# A nanobody against the KfrA N-terminal domain, change by change

One leucine sits at the center of this site. It lies on a helix of the target, the KfrA N-terminal DNA-binding domain-containing protein, and four side chains of the starting nanobody converge on it. Around it lie arginines, small alanines and, at the edge, a tryptophan on a strand. Both the structures and the outcomes below are model predictions, so experiments might show something different.

Target: MQRVDRLRGLVSVQQEIRVREGLPVRFSARHVAAGLGAELSKGRSAKAPGAALEMIRSWHEHGRIQRDGTLDGIPAWRKAG

Starting nanobody: QVQLVESGGGLVQPRGSLRLSCAASGFPFELIAMSWYRQAPGKEREMVSTISDDGSSTNYSDSVKGRFTISRDNAKNTVYLHMNSLKPEDTAVYYCNAGKFPNFPWGQGTQVTVSS

Modelled complex:
Amino acid sequence: MQRVDRLRGLVSVQQEIRVREGLPVRFSARHVAAGLGAELSKGRSAKAPGAALEMIRSWHEHGRIQRDGTLDGIPAWRKAG
Amino acid sequence: QVQLVESGGGLVQPRGSLRLSCAASGFPFELIAMSWYRQAPGKEREMVSTISDDGSSTNYSDSVKGRFTISRDNAKNTVYLHMNSLKPEDTAVYYCNAGKFPNFPWGQGTQVTVSS
């Protein structure tokens, strides 16, 4: 299984792909949480901040993103390749 | 799930010291800046101090600068607030949060009471 178990049942693989594809070239966890807010039902939006950070950790561990300084005082990232 | 548990508050005399702790879980703590906030009765919650994800940058509100020190231990998923030279006006419930991140969940806070 390629997904991180801590996201199981919250976000589908297709939702995760849409969130990642919708990000600007340089982004932070705030951008990811906003994308997740658009994908999650109204009653589940409170889980968006934690899920965003878990996605970033997973993407970084799998070489999909790399650190690119900070944006607005929090870590910034860019898509690799 | 995201959880923040503040501790270390209590009753202290003026000019006393306290060390607050915030235990974080349910998210990769090392990837986000953390802040301490406080809320006195009848007042809005206000930011006290912020520390960057790796601890290399810190900021303080003018009201606590020189008296409070923020720190973090990413191996223990914990952020601290060391408070010196406490004054009655520091009396408040203290919270930690990733407040630069909208809608981040809040903990219950820890009460600090400085006797008059």

That leucine is target Leu53. In the first binder loop (CDR1), Phe27, Pro28 and Ile32 pack against it, while Leu31 reaches target Arg57 and Trp77. In the second (CDR2), Asp53 forms a salt bridge with target Arg67. In the third (CDR3), Phe101 fills a hollow lined by target Ala29, Ala33, Pro49 and Leu53, flanked by Lys100, Pro102 and Phe104. This nanobody is the first parent sequence.

## Pro28→Arg

The Pro28→Arg mutant is expected to be a much weaker binder, so the parent sequence stays. Pro28, in CDR1, packs against target Leu53, Glu54 and Arg57. With arginine there, the model no longer places the complex confidently. A likely factor is the new positive charge close to target Arg57.

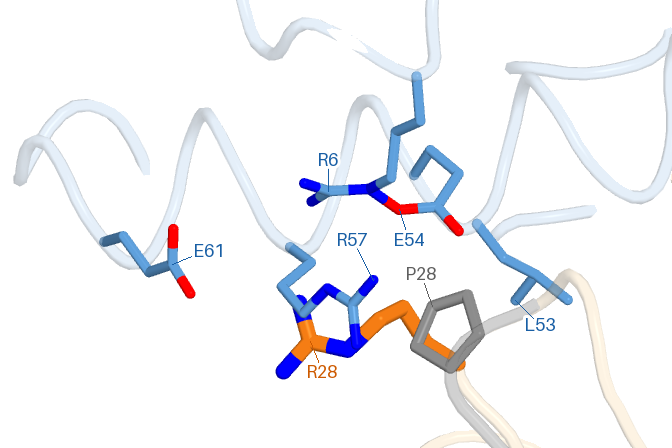
Pro28→Arg on the binder, old side chain gray and new one orange, laid onto the earlier pose beside target Leu53, Glu54 and Arg57 in blue. Dashes in these pictures mark polar contacts in a single prediction; only those that persist from model to model count as bonds in the text.

## Ile32→Tyr

Changing Ile32 to tyrosine is expected to hurt badly, and the change is dropped. Ile32 is a CDR1 residue whose one steady contact is target Leu53. The tyrosine mutant has no reliably modelled contacts to compare. Tyrosine is bulkier and more polar than isoleucine, which may suit this greasy spot poorly.

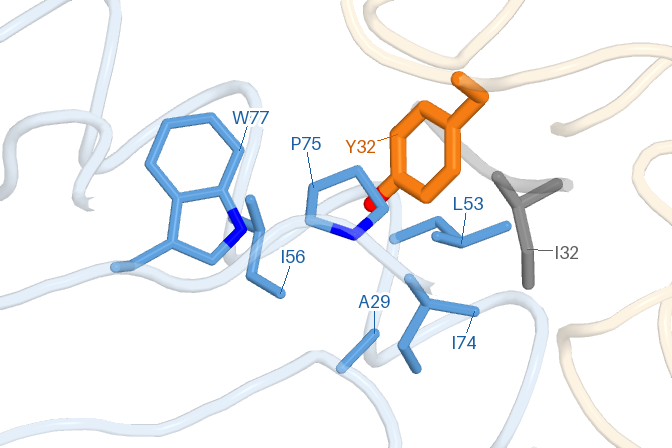
Ile32→Tyr on the binder, with target Leu53, Ile56 and Trp77 among the residues drawn.

## Pro28→Ile

Isoleucine at position 28 brings a large predicted loss, and the parent sequence is unchanged. Proline's packing on target Leu53, Glu54 and Arg57 gives way to a pose the model cannot settle. Isoleucine carries no charge, so charge cannot be the whole story here; its larger side chain may be harder to fit.

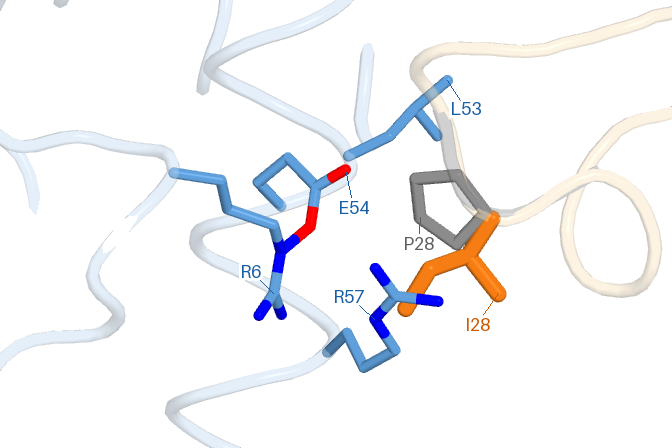
Pro28→Ile on the binder, laid onto the earlier pose, near target Leu53, Glu54 and Arg57.

## Phe101→Trp

The Phe101→Trp mutant scores far below the parent sequence, which is kept. Phe101, in CDR3, packs on target Ala29, Ala33, Pro49 and Leu53. Tryptophan is also aromatic and apolar, yet the model loses confidence in the arrangement. Its greater size is the probable difficulty in a hollow already filled by phenylalanine.

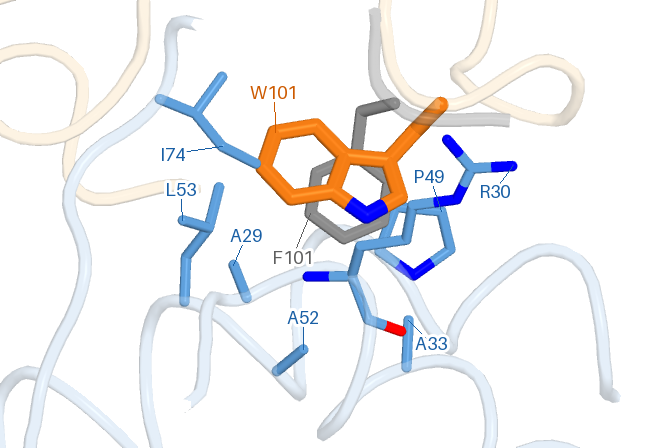
Phe101→Trp on the binder, laid onto the earlier pose, near target Ala29, Ala33, Pro49 and Leu53.

## Asp53→Glu

Computed binding goes down for Asp53→Glu, though less drastically than for the mutants above, and aspartate is retained. Asp53, in CDR2, pairs with target Arg67 and packs on target Pro75. Glutamate has the same charge, but its pose is not dependable. The extra length may be what disturbs the fit.

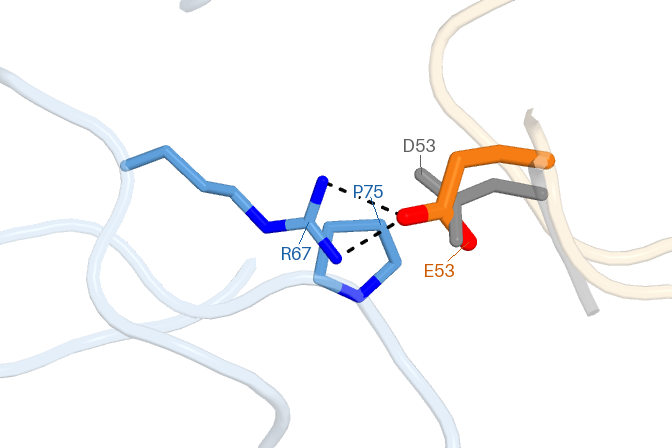
Asp53→Glu on the binder, facing target Arg67 and Pro75.

## Pro28→Lys

Lysine at position 28 is expected to hurt severely, leaving the parent sequence in place. The proline's contacts with target Leu53, Glu54 and Arg57 are again replaced by an uncertain pose. As with arginine, a positive charge beside target Arg57 probably counts against it, despite Glu54 being close by.

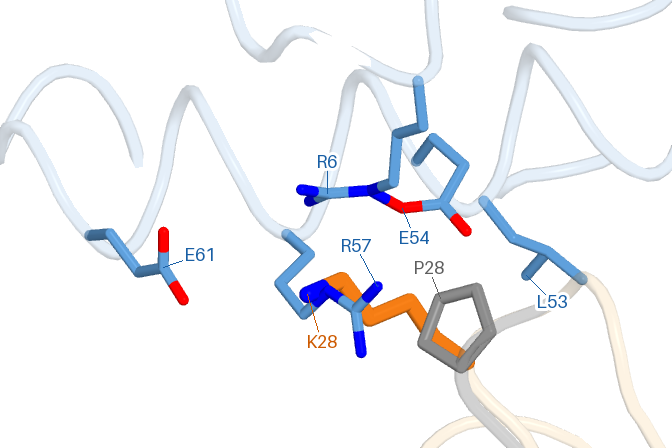
Pro28→Lys on the binder, laid onto the earlier pose, near target Leu53, Glu54 and Arg57.

## Phe104→Val

With valine for Phe104, the mutant is expected to be a far weaker binder and goes no further. Phe104 sits late in CDR3 and packs on target Pro49. No trustworthy contact can be assigned to the valine. It is smaller and lacks the aromatic ring, so it likely offers target Pro49 less surface.

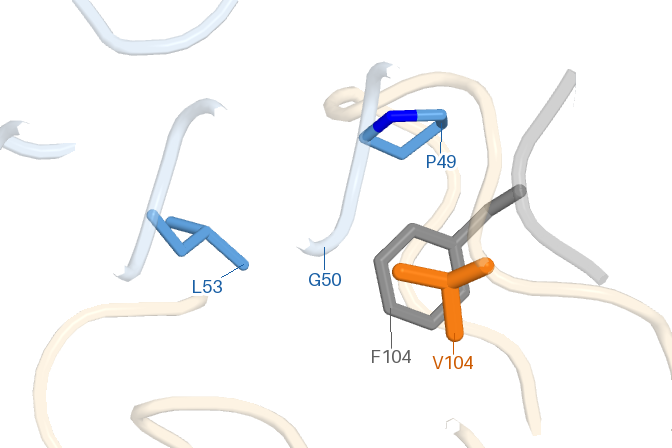
Phe104→Val on the binder, laid onto the earlier pose, near target Pro49, Gly50 and Leu53.

## Phe104→Gly

A large predicted loss follows from Phe104→Gly, and phenylalanine remains. The change removes the whole side chain that packs on target Pro49, and the model finds no firm pose for the mutant. The missing apolar bulk is the simplest explanation.

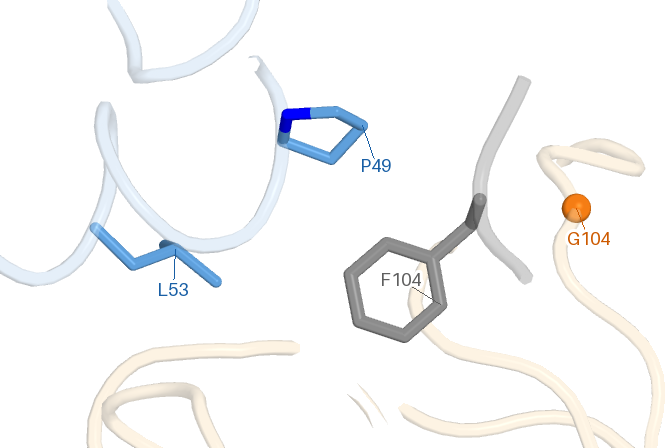
Phe104→Gly on the binder, laid onto the earlier pose, near target Pro49 and Leu53.

## Phe27→Gly

The Phe27→Gly mutant scores above the parent sequence and replaces it. Phe27, in CDR1, had packed on target Leu53; Gly27 instead makes a backbone hydrogen bond to target Arg57. Leu31 now also packs on target Ile56, and Phe101 on Ile74. Against that, Phe101 lets go of Leu53, Pro102 trades Arg30 for Pro49, and Phe104 loses Pro49. With contacts both won and lost, they explain the gain only in part.

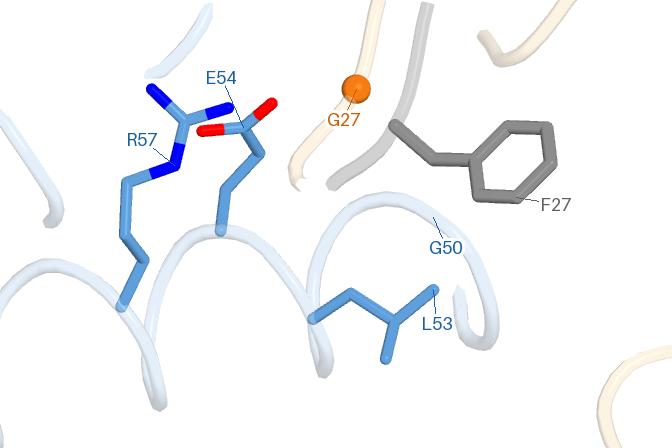
Phe27→Gly on the binder, with target Gly50, Leu53, Glu54 and Arg57.

## Leu31→Tyr/Gly99→Asn

This double mutant is expected to help, and both changes enter the parent sequence. In CDR1, Leu31 had packed on target Ile56, Arg57 and Trp77; Tyr31 keeps all three and adds His60, through both packing and a hydrogen bond. In CDR3, Gly99 had no steady contact, whereas the Asn99 side chain hydrogen-bonds to the backbone of target Gly73. Nearby, the Lys100 backbone bonds to target Arg30, and Phe104 packs on Pro49 again, while Phe101 loses Ile74. Added polar contacts probably contribute, but the two changes were made together, so their shares are unknown.

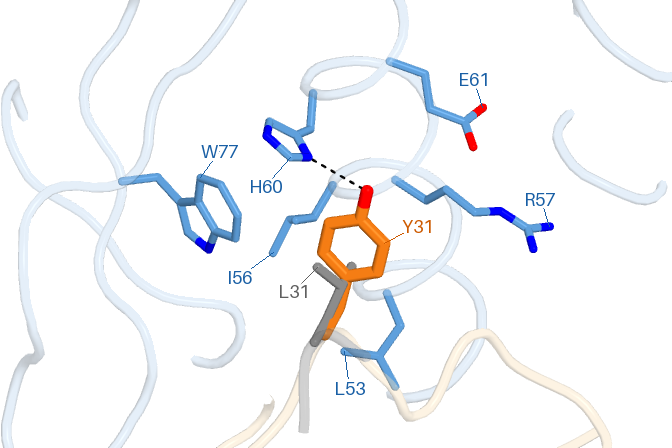
Leu31→Tyr on the binder, from the double mutant, with target Ile56, Arg57, His60 and Trp77.

## Pro102→Ile

Pro102→Ile brings a predicted loss of moderate extent, and proline is kept. Pro102, in CDR3, packs on target Arg30; Ile102 turns to Ala29 and Pro49. Its neighbors pay for this: Phe101 gives up Ala29 and Ala33 for Asp72, and the Lys100 backbone loses its bond to Arg30. The bulkier isoleucine appears to displace Phe101 from its hollow.

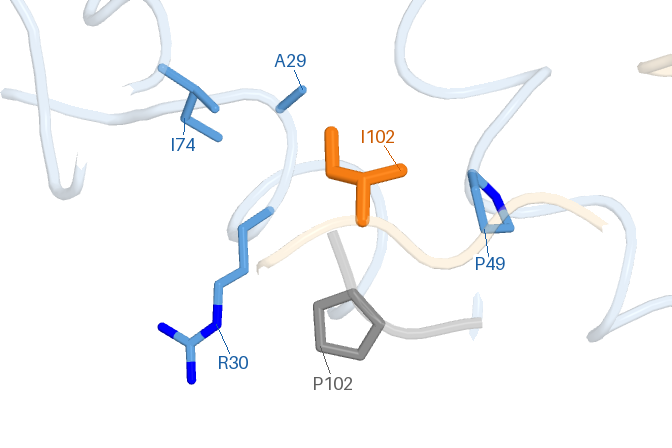
Pro102→Ile on the binder, with the old binder laid onto the new pose, near target Ala29, Arg30, Pro49 and Ile74.

## Tyr31→His

Histidine in place of Tyr31 is expected to hurt a great deal, so the tyrosine stays. Tyr31 packs on target Ile56, Arg57, His60 and Trp77 and hydrogen-bonds to His60. The histidine mutant yields no secure pose. Histidine's smaller, more polar ring is probably a poorer partner for this largely apolar patch.

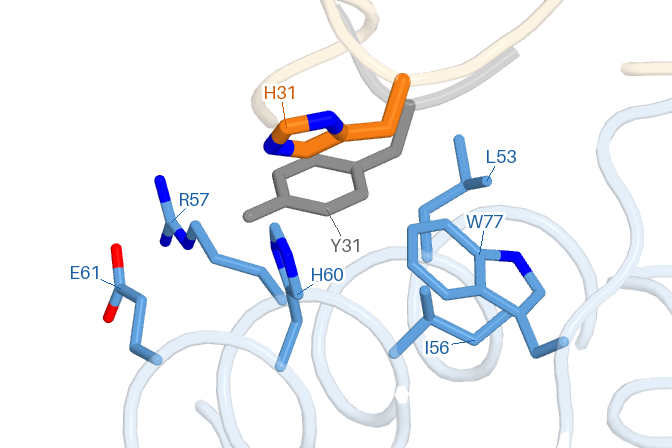
Tyr31→His on the binder, laid onto the earlier pose, near target Ile56, Arg57, His60 and Trp77.

## Gly26→Ile

The Gly26→Ile mutant scores far below its parent, which carries on unaltered. Gly26, at the start of CDR1, only grazes target Gly50 and Glu54, and Ile26 does little more than brush Leu53. Phe101 gains Leu53, but Pro28 loses Glu54, Tyr31 no longer packs on His60, and the Lys100 backbone drops Arg30. Bulk where there was none likely pushes the neighbors out of place.

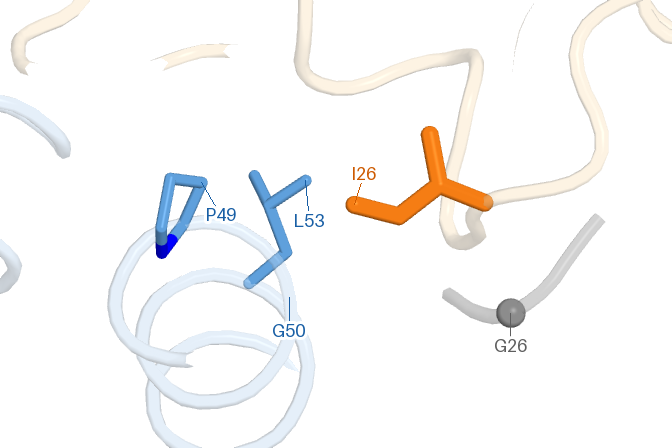
Gly26→Ile on the binder, with target Pro49, Gly50 and Leu53.

## Tyr31→Leu

Putting leucine back at position 31 gives a large predicted loss, and tyrosine is retained. Leu31 still packs on target Arg57 and Trp77, but the contacts with Ile56 and His60 disappear, including the hydrogen bond. Leucine has neither the aromatic ring nor the polar group, which fits the result.

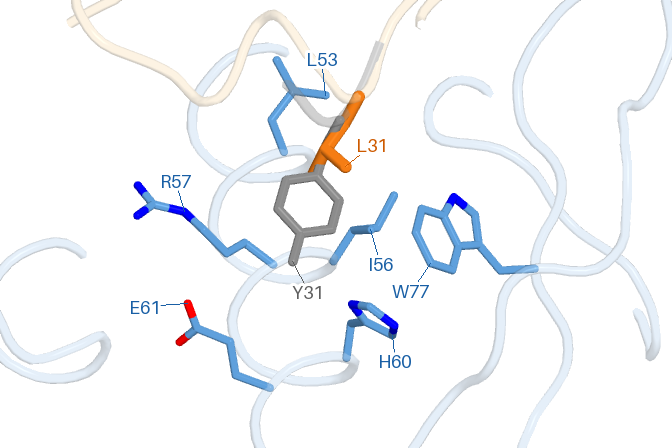
Tyr31→Leu on the binder, with target Ile56, Arg57, His60 and Trp77.

## Ile32→Leu/Asp53→Asn

Computed binding goes down sharply for this double mutant, and neither change is kept. Leu32 still packs on target Leu53, and Asn53 on Pro75, but the salt bridge to Arg67 is gone. The whole pose shifts, costing Pro28 its contact with Glu54 and Tyr31 both its contacts with His60. Asparagine's lack of charge accounts for the lost salt bridge; how the overall loss divides between the two changes is unresolved.

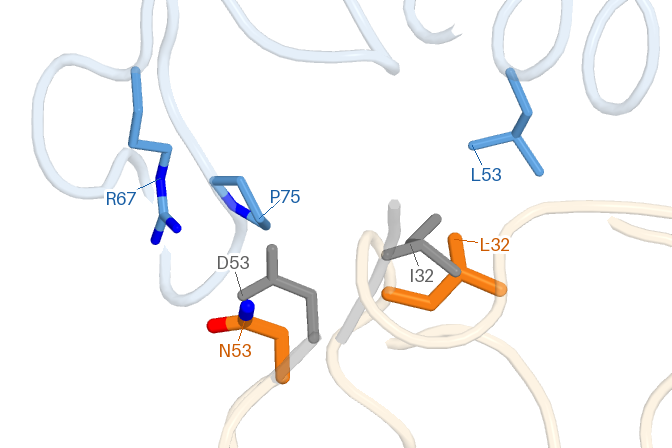
Ile32→Leu and Asp53→Asn on the binder, with target Leu53, Arg67 and Pro75.

## Pro28→Val

Valine at position 28 is expected to make a much weaker binder, and the parent sequence holds. Yet Val28 packs on the same target residues as Pro28, namely Leu53, Glu54 and Arg57, and Phe101 even gains Leu53. The contacts do not explain this loss.

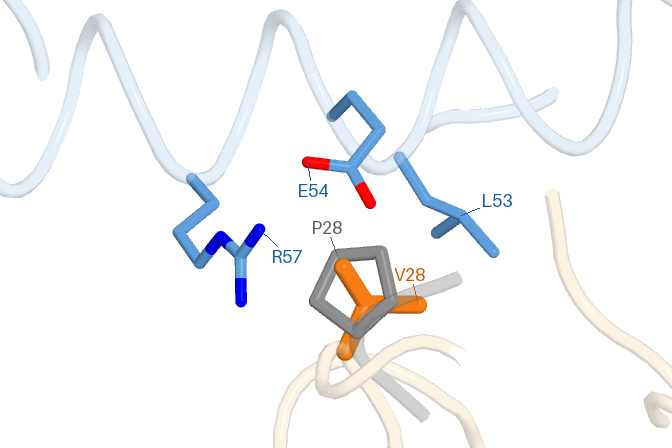
Pro28→Val on the binder, with target Leu53, Glu54 and Arg57.

## Asn103→Gly

The Asn103→Gly mutant shows a predicted gain and becomes the parent sequence. Asn103, in CDR3, merely skims target Pro49; Gly103 skims Ala46 as well. The clearer differences are next door, where Phe101 regains target Leu53 and Phe104 adds Gly50, though Pro102 loses Arg30. A smaller residue here may let the two phenylalanines settle closer.

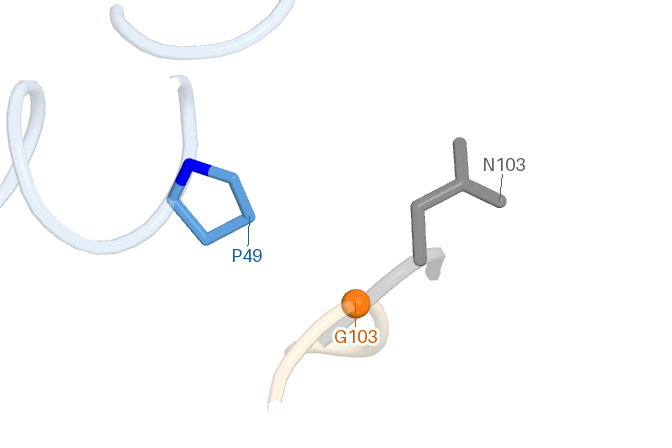
Asn103→Gly on the binder, beside target Pro49.

## The final design

The best design carries Phe27→Gly, Leu31→Tyr, Gly99→Asn and Asn103→Gly, and is expected to be a far stronger binder than the starting nanobody.

Final nanobody: QVQLVESGGGLVQPRGSLRLSCAASGGPFEYIAMSWYRQAPGKEREMVSTISDDGSSTNYSDSVKGRFTISRDNAKNTVYLHMNSLKPEDTAVYYCNANKFPGFPWGQGTQVTVSS

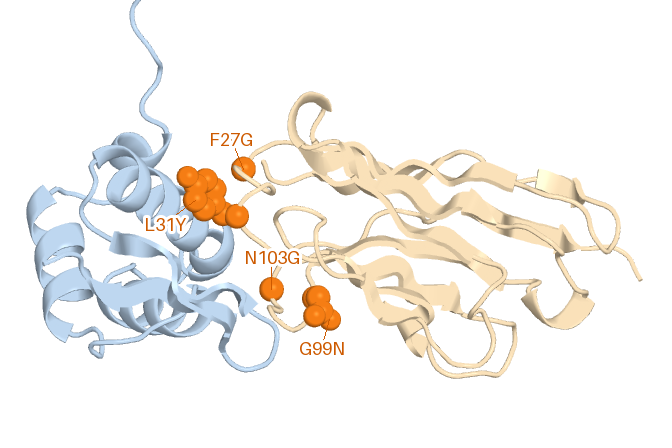
The whole final complex, target pale blue and binder pale orange, with the side chains that differ from the start as orange spheres.

## What this target wants from a binder

The predictions favor an apolar core around target Leu53. Phenylalanine at binder position 101 suits the hollow by Ala29, Ala33 and Pro49, where tryptophan fares badly. Position 104 also wants phenylalanine, since valine and glycine both lose heavily. Proline is favored at 28 over arginine, lysine, isoleucine and valine, though valine's intact contacts leave the reason open. Isoleucine at 32 is the safe choice: tyrosine is predicted to hurt, while leucine was tried only alongside another change.

At the rim, tyrosine at 31 is preferred to leucine or histidine, covering target Ile56, Arg57 and Trp77 while bonding to His60. Aspartate at 53 matches target Arg67; glutamate keeps the charge but is expected to bind less well, and asparagine loses the salt bridge. Asparagine at 99 may help through target Gly73, but it was never tested apart from Tyr31.

Small residues have their place too. Glycine is favored at 27 and 103, and at 26 over isoleucine, while proline at 102 is preferred to isoleucine. What to avoid, then, is added bulk in these tight loop positions, positive charge near target Arg57, and any trimming of the phenylalanines at 101 and 104.